# A Helical Minibinder on a VRR-NUC Domain

The surface this binder covers is a patch of β-sheet, with aromatic and aliphatic side chains on show, bordered by glycine-containing loops and helices that carry charged residues. It belongs to a bacterial VRR-NUC domain-containing protein. The binder, 80 residues long, meets it with two helices and the loop between them. All structures and binding outcomes here are computed predictions, not laboratory measurements.

Target sequence: MKESEIQAQIRDYLRWTGWFVVKIHQSLGSYRGIADLYALRDGQHVWIEVKRPDGRQSEYQKRFQRDIEKHGGTYILARSVADVEHLAGEKQLQLDRR

Starting binder: MSEELAREIRRLVRLILEELKKESPERQLKYLEALEKVYPKVLRELASFFGEEVSEEMEREVAETLKKYRKKVEKELASQ

Predicted structure:
């Protein structure tokens, strides 16, 4: 599965569970390492880096993660929807009760 | 505060607002309210990545940008 398809699945899941999701586009001159996705729900926000199962963070991406976490922020390296399922909270519990 | 950080902050704000426009006006207001609560932290996280701090001028610029956008959405709702 392409990384872009994994990203789309993650975006759809998060939107379904109440998150507002923004794709962070890279452009010429943009600083490297910033996460792929920014997600917001109520007073919570999360930075999400999407990778294929065999993909690795660059050194710039590792630095971004460290800086976010140093300031008490939340950063997730996600390789599938499973890696973000915990962000659903109450909605995920309702889905899982079947 | 560097021009590079200023550009990235403005870019992030632009991306957020562009994504907001895809939502109904009611949902735009809900997400704007949420964003206004967390945005100072978002700016600090980004500035830390650049090894910098956010200027007061930039914080005011972002706050005014979000406020102006919210007023536009409220006006649109009132005209429906």
């Amino acid at each position: 599965m392409k990384e872009s398809e994994i990203q789309a699945q993650i975006r759809d899941y998060l939107r379904w569970t109440g998150w507002f999701v923004v794709k962070i586009h890279q452009s010429l001159g943009s600083y490297r390492g910033i996460a792929d996705l920014y997600a917001l729900r109520d007073g919570q926000h999360v930075w999400i880096e999407v990778k294929r199962p065999d993909g690795r963070q660059s050194e710039y991406q590792k630095r971004f993660q460290r800086d976010i976490e140093k300031h008490g922020g939340t950063y997730i390296l996600a390789r599938s929807v499973a890696d973000v399922e915990h962000l659903a909270g109450e909605k995920q519990l309702q889905l899982d009760r079947r | 505060m560097s021009e590079e950080l200023a550009r990235e902050i403005r870019r992030l704000v632009r991306l957020i607002l562009e994504e907001l426009k895809k939502e109904s006006p009611e949902r735009q207001l809900k997400y704007l309210e949420a964003l206004e609560k967390v945005y100072p932290k978002v700016l600090r996280e980004l500035a830390s990545f650049f090894g910098e701090e956010v200027s007061e001028e930039m914080e005011r610029e972002v706050a005014e940008t979000l406020k102006k956008y919210r007023k536009k959405v409220e006006k649109e709702l009132a005209s429906q």

Each round makes substitutions in the baseline, the best design so far, and is compared with it. Substituted residues always belong to the binder, and the residues they touch belong to the target.

## The two helices against the sheet

Val38, in the binder's second helix, rests against the target's Gly43. Does V38A strengthen predicted binding? No, binding is predicted to get weaker. Alanine still reaches Gly43, but glycine has no side chain to offer, so the binder probably needs valine's bulk to fill the space.

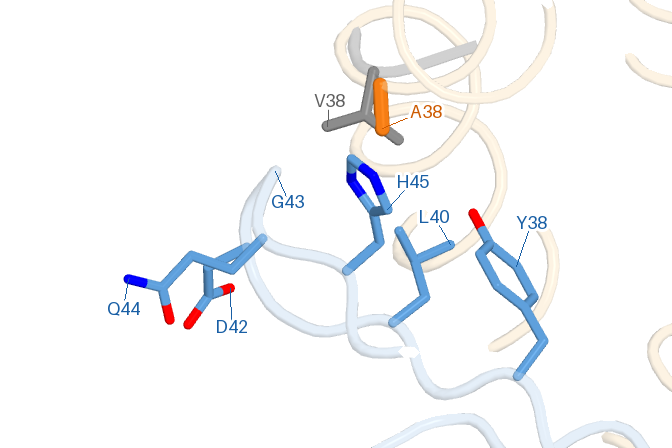
V38A beside target Leu40, Gly43 and His45, with the old side chain gray, the new one orange and target residues blue. The close-ups each come from a single predicted structure, whose polar contacts are dashed; the text follows the consensus of the predictions, so the two can differ.

The binder's Leu35 touches target Leu40, while its Val42 sits on Tyr38, His45 and Trp47. Compared with the baseline, has the version with L35P and V42W improved? No, modelled binding has declined. Proline keeps Leu40, and tryptophan keeps Tyr38 and Trp47 but loses His45. Proline may strain the helix, or tryptophan may be too large; the pair cannot tell us which.

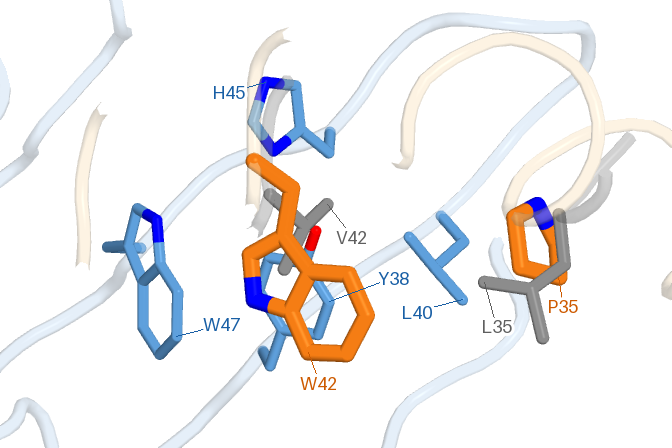
L35P and V42W with target Tyr38, Leu40, His45 and Trp47.

Leu15, in the first helix, lies against target Ile24, and Leu46, in the second, against Ile34. Do L15F and L46E together raise, lower or preserve binding? They lower it sharply in the prediction. Phenylalanine still meets Ile24, whereas glutamate only grazes Ile34. A charge facing a hydrophobic side chain is a plausible cause, though L15F may contribute.

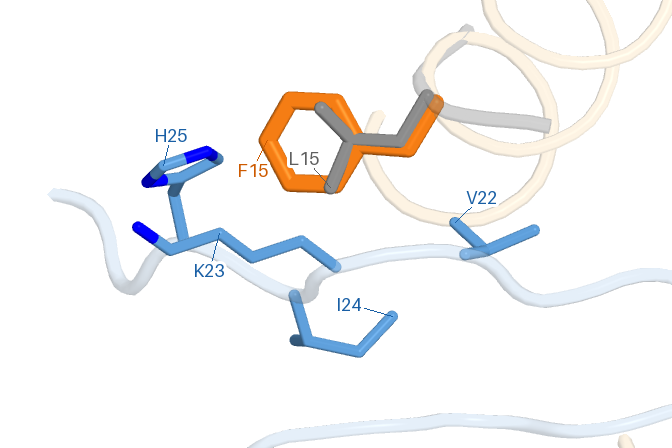
L15F near target Val22, Lys23, Ile24 and His25.

The binder's Glu8 hardly reaches target Ile34. Its Glu19 forms a salt bridge with Arg15 and lies over Phe20 and Val22. Do E8L and E19V strengthen binding? No, computed binding stays about the same. Leucine settles against Ile34, and valine keeps Phe20 and Val22 without the salt bridge. The gain and the loss may cancel.

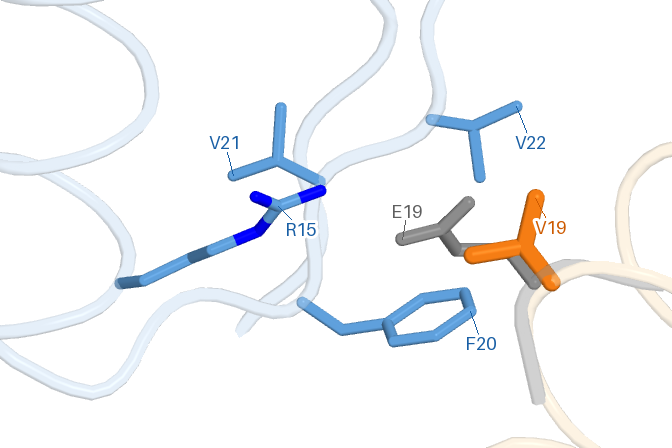
E19V with target Arg15, Phe20 and Val22.

Take Glu8 again, at the fringe of target Ile34, with Val42 on Tyr38, His45 and Trp47. Is binding improved with E8D and V42F? No, it is predicted to be on a par. Aspartate hydrogen-bonds to target Ser30 and touches Tyr31, while phenylalanine keeps all of valine's partners. Position 42 seems to have room for a ring, at least in this pairing.

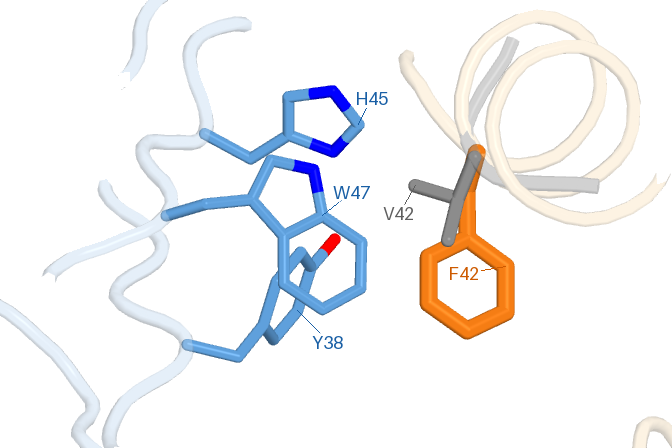
V42F against target Tyr38, His45 and Trp47.

Now consider Leu46, the partner of target Ile34, by itself. Does L46K raise, lower or preserve predicted binding? It lowers it greatly. Lysine only brushes the target's Tyr31 and Ile34, and the binder's Phe49 loses Ile34 too. Together with the earlier glutamate, this suggests a site that wants hydrocarbon rather than either charge. The starting design is still the baseline.

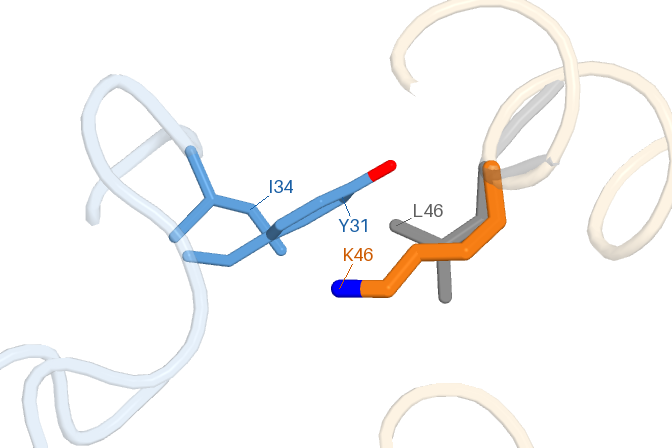
L46K near target Tyr31 and Ile34.

## The connecting loop and the second helix

Glu23, in the binder's loop, makes a salt bridge with target Arg15. Does E23Y strengthen binding? Yes, it strengthens predicted binding, and it joins the baseline. Tyrosine gives up the bridge and lies against target Phe20, while the binder's Lys37 gains a salt bridge with Asp42. Covering an aromatic ring is probably worth more than the old charge pair, especially as the binder's Glu19 can also serve Arg15.

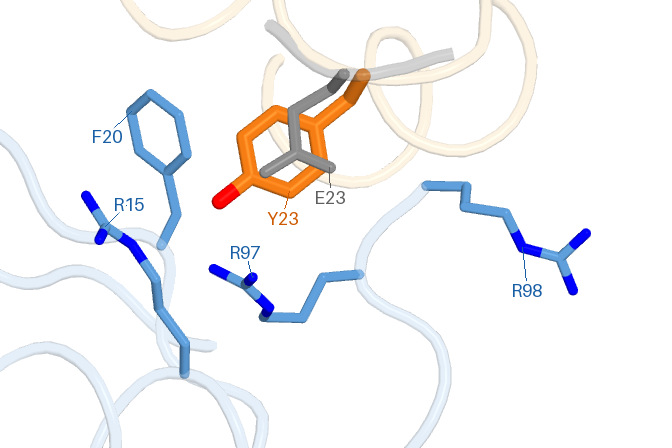
E23Y with target Arg15 and Phe20.

Ala34 of the binder touches target Leu40. Against the new baseline, has the A34R version improved? No, its computed binding has declined steeply. Arginine keeps Leu40 and forms a salt bridge with Asp42, but the binder's Lys37 loses both its bridge to Asp42 and its contact with Gly43. The new bridge merely replaces an old one, and the long side chain may crowd a spot suited to alanine.

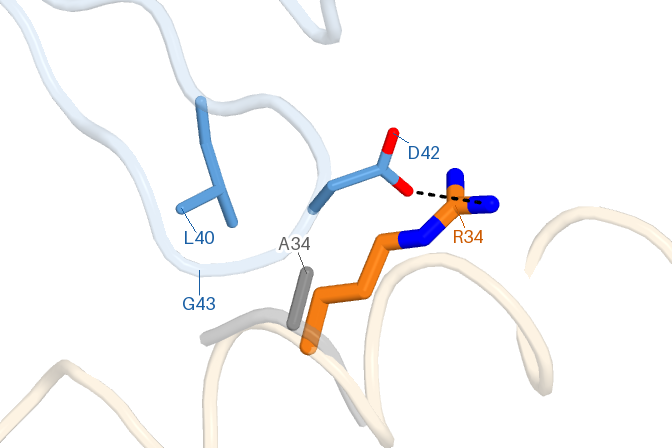
A34R beside target Leu40, Asp42 and Gly43.

The binder's Phe49 lies among target Gly33, Ile34, Arg63 and Phe64, and its backbone hydrogen-bonds to Arg63. Does F49E raise, lower or preserve binding? The prediction is that it roughly preserves it, so the baseline stands. Glutamate keeps the backbone bond, touches target Tyr31 and forms a salt bridge with Arg63, though it comes close to the negative Asp67. The bridge may make up for the lost ring.

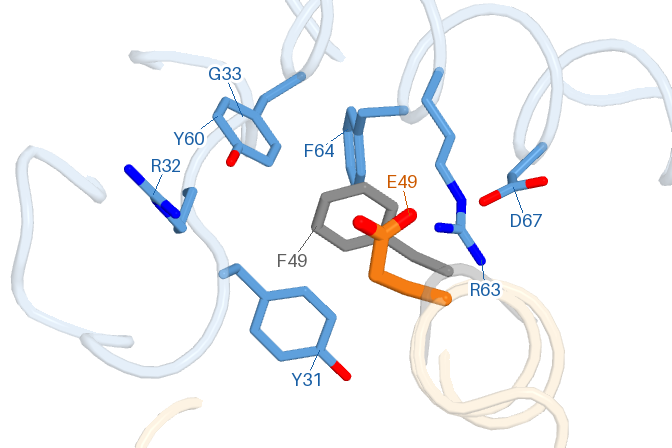
F49E among target Tyr31, Arg63, Phe64 and Asp67.

Pair that same Phe49 with Leu35, which sits on target Leu40. Do the conservative substitutions L35I and F49I strengthen binding? No, modelled binding gets much weaker. Ile35 touches Phe20 as well as Leu40. Ile49 meets target Tyr31, Phe64 and Asp67 but lacks the backbone bond to Arg63, and the binder's Lys41 loses its bond to Gly72. Two β-branched residues may shift the helix, though neither can be blamed individually.

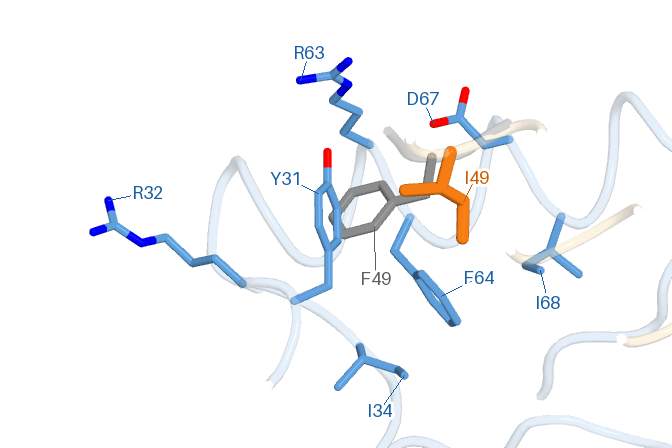
F49I among target Tyr31, Arg63, Phe64 and Asp67.

The binder's Leu12 only skims target Ile24 and Trp47, while Phe49 occupies its site by Ile34, Arg63 and Phe64. Has binding improved once L12F and F49A are made? No, it is expected to be on a par, and neither is kept. Phe12 lies against Ile24, Tyr38 and Trp47. Ala49 retains Ile34 and Phe64 without the bond to Arg63. Added packing at one position may offset losses at the other.

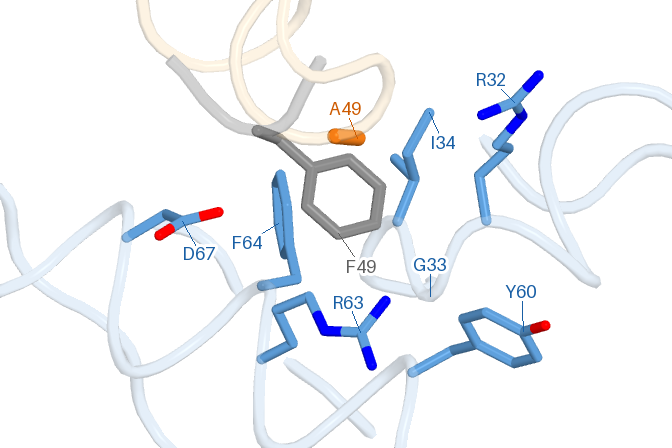
F49A near target Ile34, Arg63 and Phe64.

The binder's Glu45 hydrogen-bonds to target His45 and Trp47 and also touches Ile68. Does E45F raise, lower or preserve binding? It lowers predicted binding by a wide margin. Phenylalanine touches Ile68 and His71 but makes neither hydrogen bond, and the binder's Val38 and Lys41 both lose His45. Those target rings carry nitrogens, and they apparently need a polar partner.

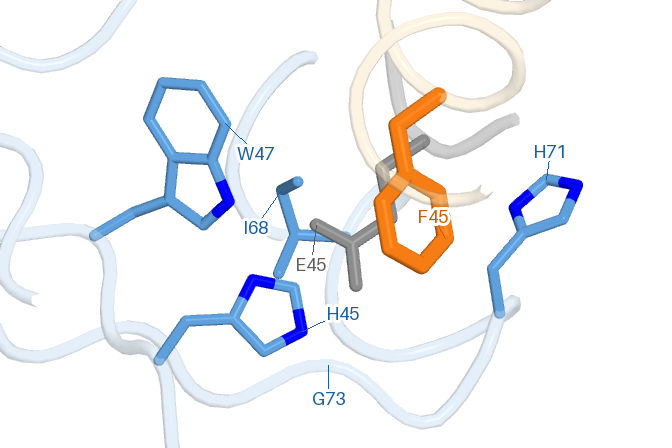
E45F with target His45, Trp47, Ile68 and His71.

## The first helix and the neighbouring face of the second

Glu8 remains at the edge of target Ile34, and Leu35 on Leu40. Do E8Q and L35E strengthen binding? Yes, predicted binding is stronger, and both enter the baseline. Gln8 hydrogen-bonds to the backbone of target Gly29 and touches Tyr31. Glu35 keeps Leu40 while contacting and hydrogen-bonding to Tyr38, and the binder's Arg11 gains a bond to the backbone of Leu28. Well-placed polar groups probably explain the gain, but the credit belongs to the pair.

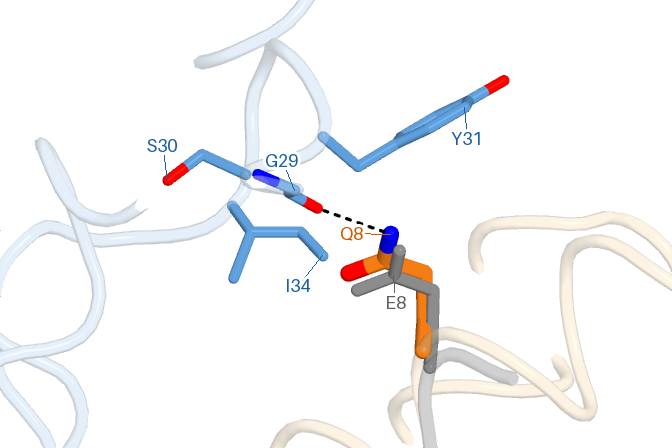
E8Q with target Gly29, Ser30, Tyr31 and Ile34.

Leu12 has only glancing contact with target Ile24 and Trp47. Compared with this baseline, has the L12K version improved? No, predicted binding has declined severely, and the binder cannot be placed on the target with confidence. That leaves no reliable contacts to read. Since phenylalanine was accommodated here alongside F49A, one inference is that a charge is poorly suited to these hydrophobic surroundings.

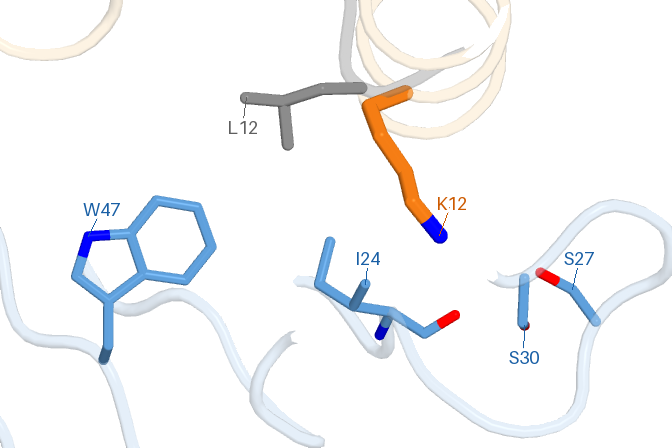
L12K laid onto the earlier design's pose, near target Ile24, Ser27, Ser30 and Trp47.

Glu19 bridges to target Arg15 over Phe20 and Val22, and the binder's Ser48 hydrogen-bonds to Asp67. Do E19L and S48E raise, lower or preserve binding? They lower it heavily in the model. Leucine keeps Phe20 and Val22 but not the bridge. Glu48 pairs with target Lys70 and touches His71, yet puts its charge beside Asp67. The binder's Gln8 and Arg11 also lose bonds to the target's backbone. Repulsion, the missing bridge or both could be responsible.

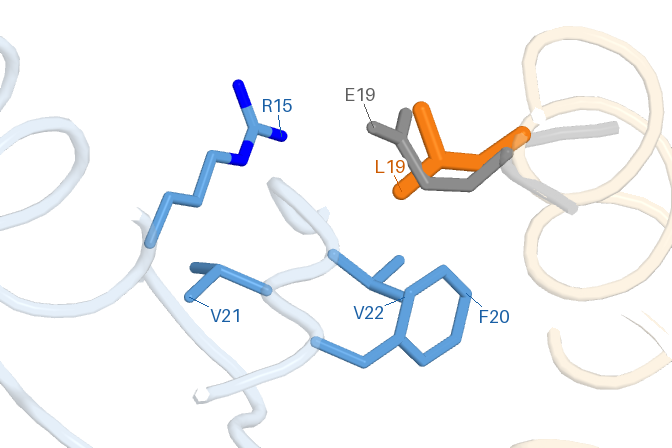
E19L with target Arg15, Phe20 and Val22.

The binder's Lys37 touches target Gly43, and its Arg44 scarcely reaches His71. Do K37R and R44G strengthen binding? No, computed binding stays about the same. Arg37 only brushes Asp42 and Gly43, Gly44 stays marginal to His71, and the binder's Ser48 loses Asp67. These peripheral contacts seem to carry little weight.

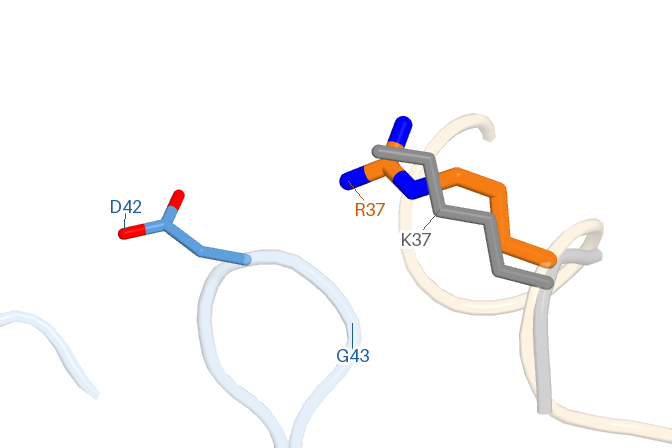
K37R beside target Asp42 and Gly43.

Return to Glu19 alone, with its bridge to target Arg15 and its contacts with Phe20 and Val22. Has binding improved with E19F? No, the prediction shows a large decline. The ring touches Phe20, Val21 and Val22, but the bridge is gone, and the binder's Ile16 and Leu20 both lose Phe20. Valine was tolerated here alongside E8L, so bulk may be part of the problem. That happened while Glu23 could still pair with Arg15, however, so the bridge may also matter more now.

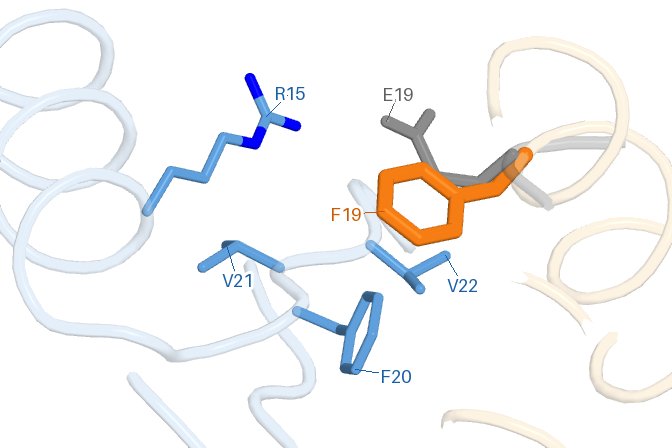
E19F against target Arg15, Phe20, Val21 and Val22.

The binder's Arg14 makes no lasting contact with the target. Does R14M raise, lower or preserve predicted binding? It essentially preserves it. Methionine finds no stable partner either, as one would expect of a position outside the interface.

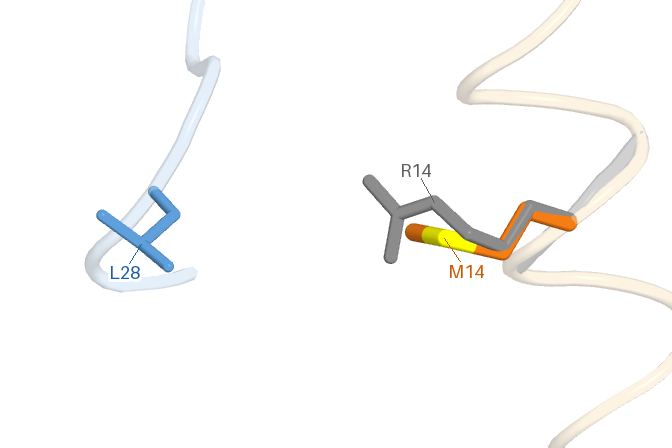
R14M with target Leu28.

The binder's Arg11 hydrogen-bonds to target Ser30 and to the backbone of Ile24, Leu28 and Gly29. Does R11L strengthen binding? No, modelled binding stays about the same, and arginine remains. Leucine lies against Leu28, Gly29 and Ser30, while the binder's Gln8 gains a bond to the backbone of target Tyr31. Packing seems able to stand in for hydrogen bonds along this loop.

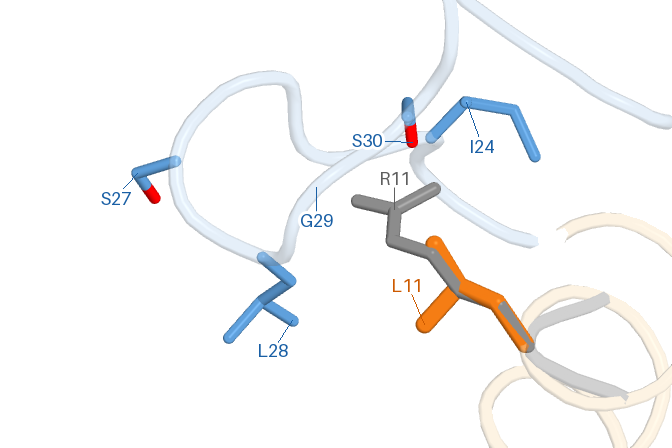
R11L with target Ile24, Leu28, Gly29 and Ser30.

## The whole interface

The best design carries E8Q, E23Y and L35E. It is predicted to bind far better than the starting design, with a confidently modelled interface.

Final binder: MSEELARQIRRLVRLILEELKKYSPERQLKYLEAEEKVYPKVLRELASFFGEEVSEEMEREVAETLKKYRKKVEKELASQ

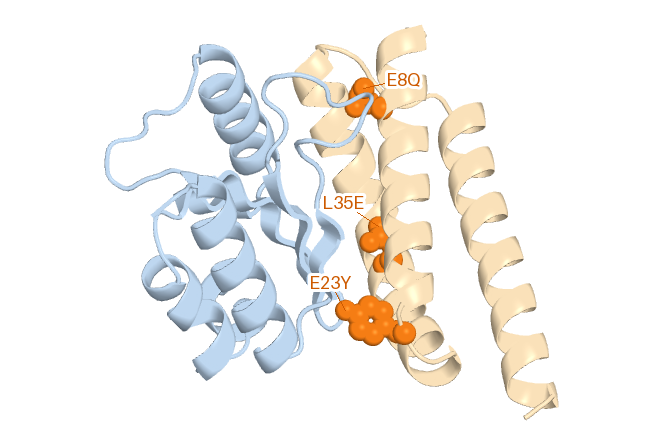
The final complex, with the target pale blue, the binder pale orange and the side chains that differ from the start as orange spheres.

So what does this target want? The predictions favor hydrophobic cover for its hydrophobic patches: tyrosine at binder position 23 against target Phe20, valine rather than alanine at 38 over Gly43, and leucine at 46 on Ile34. Binder position 12 appears to need a nonpolar side chain, and alanine suits 34 better than arginine does.

They also favor polar groups where the target offers a partner. Binder Glu45 serves target His45 and Trp47, and Glu19 serves Arg15. Gln8 and Glu35, supported only as a pair, reach the backbone of target Gly29 and the side chain of Tyr38. Binder positions 11, 14 and 49 each accept a very different side chain with little predicted change, and 37 and 44 tolerate a joint change.

The substitutions the predictions disfavor are lysine at binder position 12 or 46, arginine at 34, and phenylalanine at 19 or 45. Glutamate at 46 or 48, proline at 35 and paired isoleucines at 35 and 49 also deserve caution, though each appears only in a double substitution.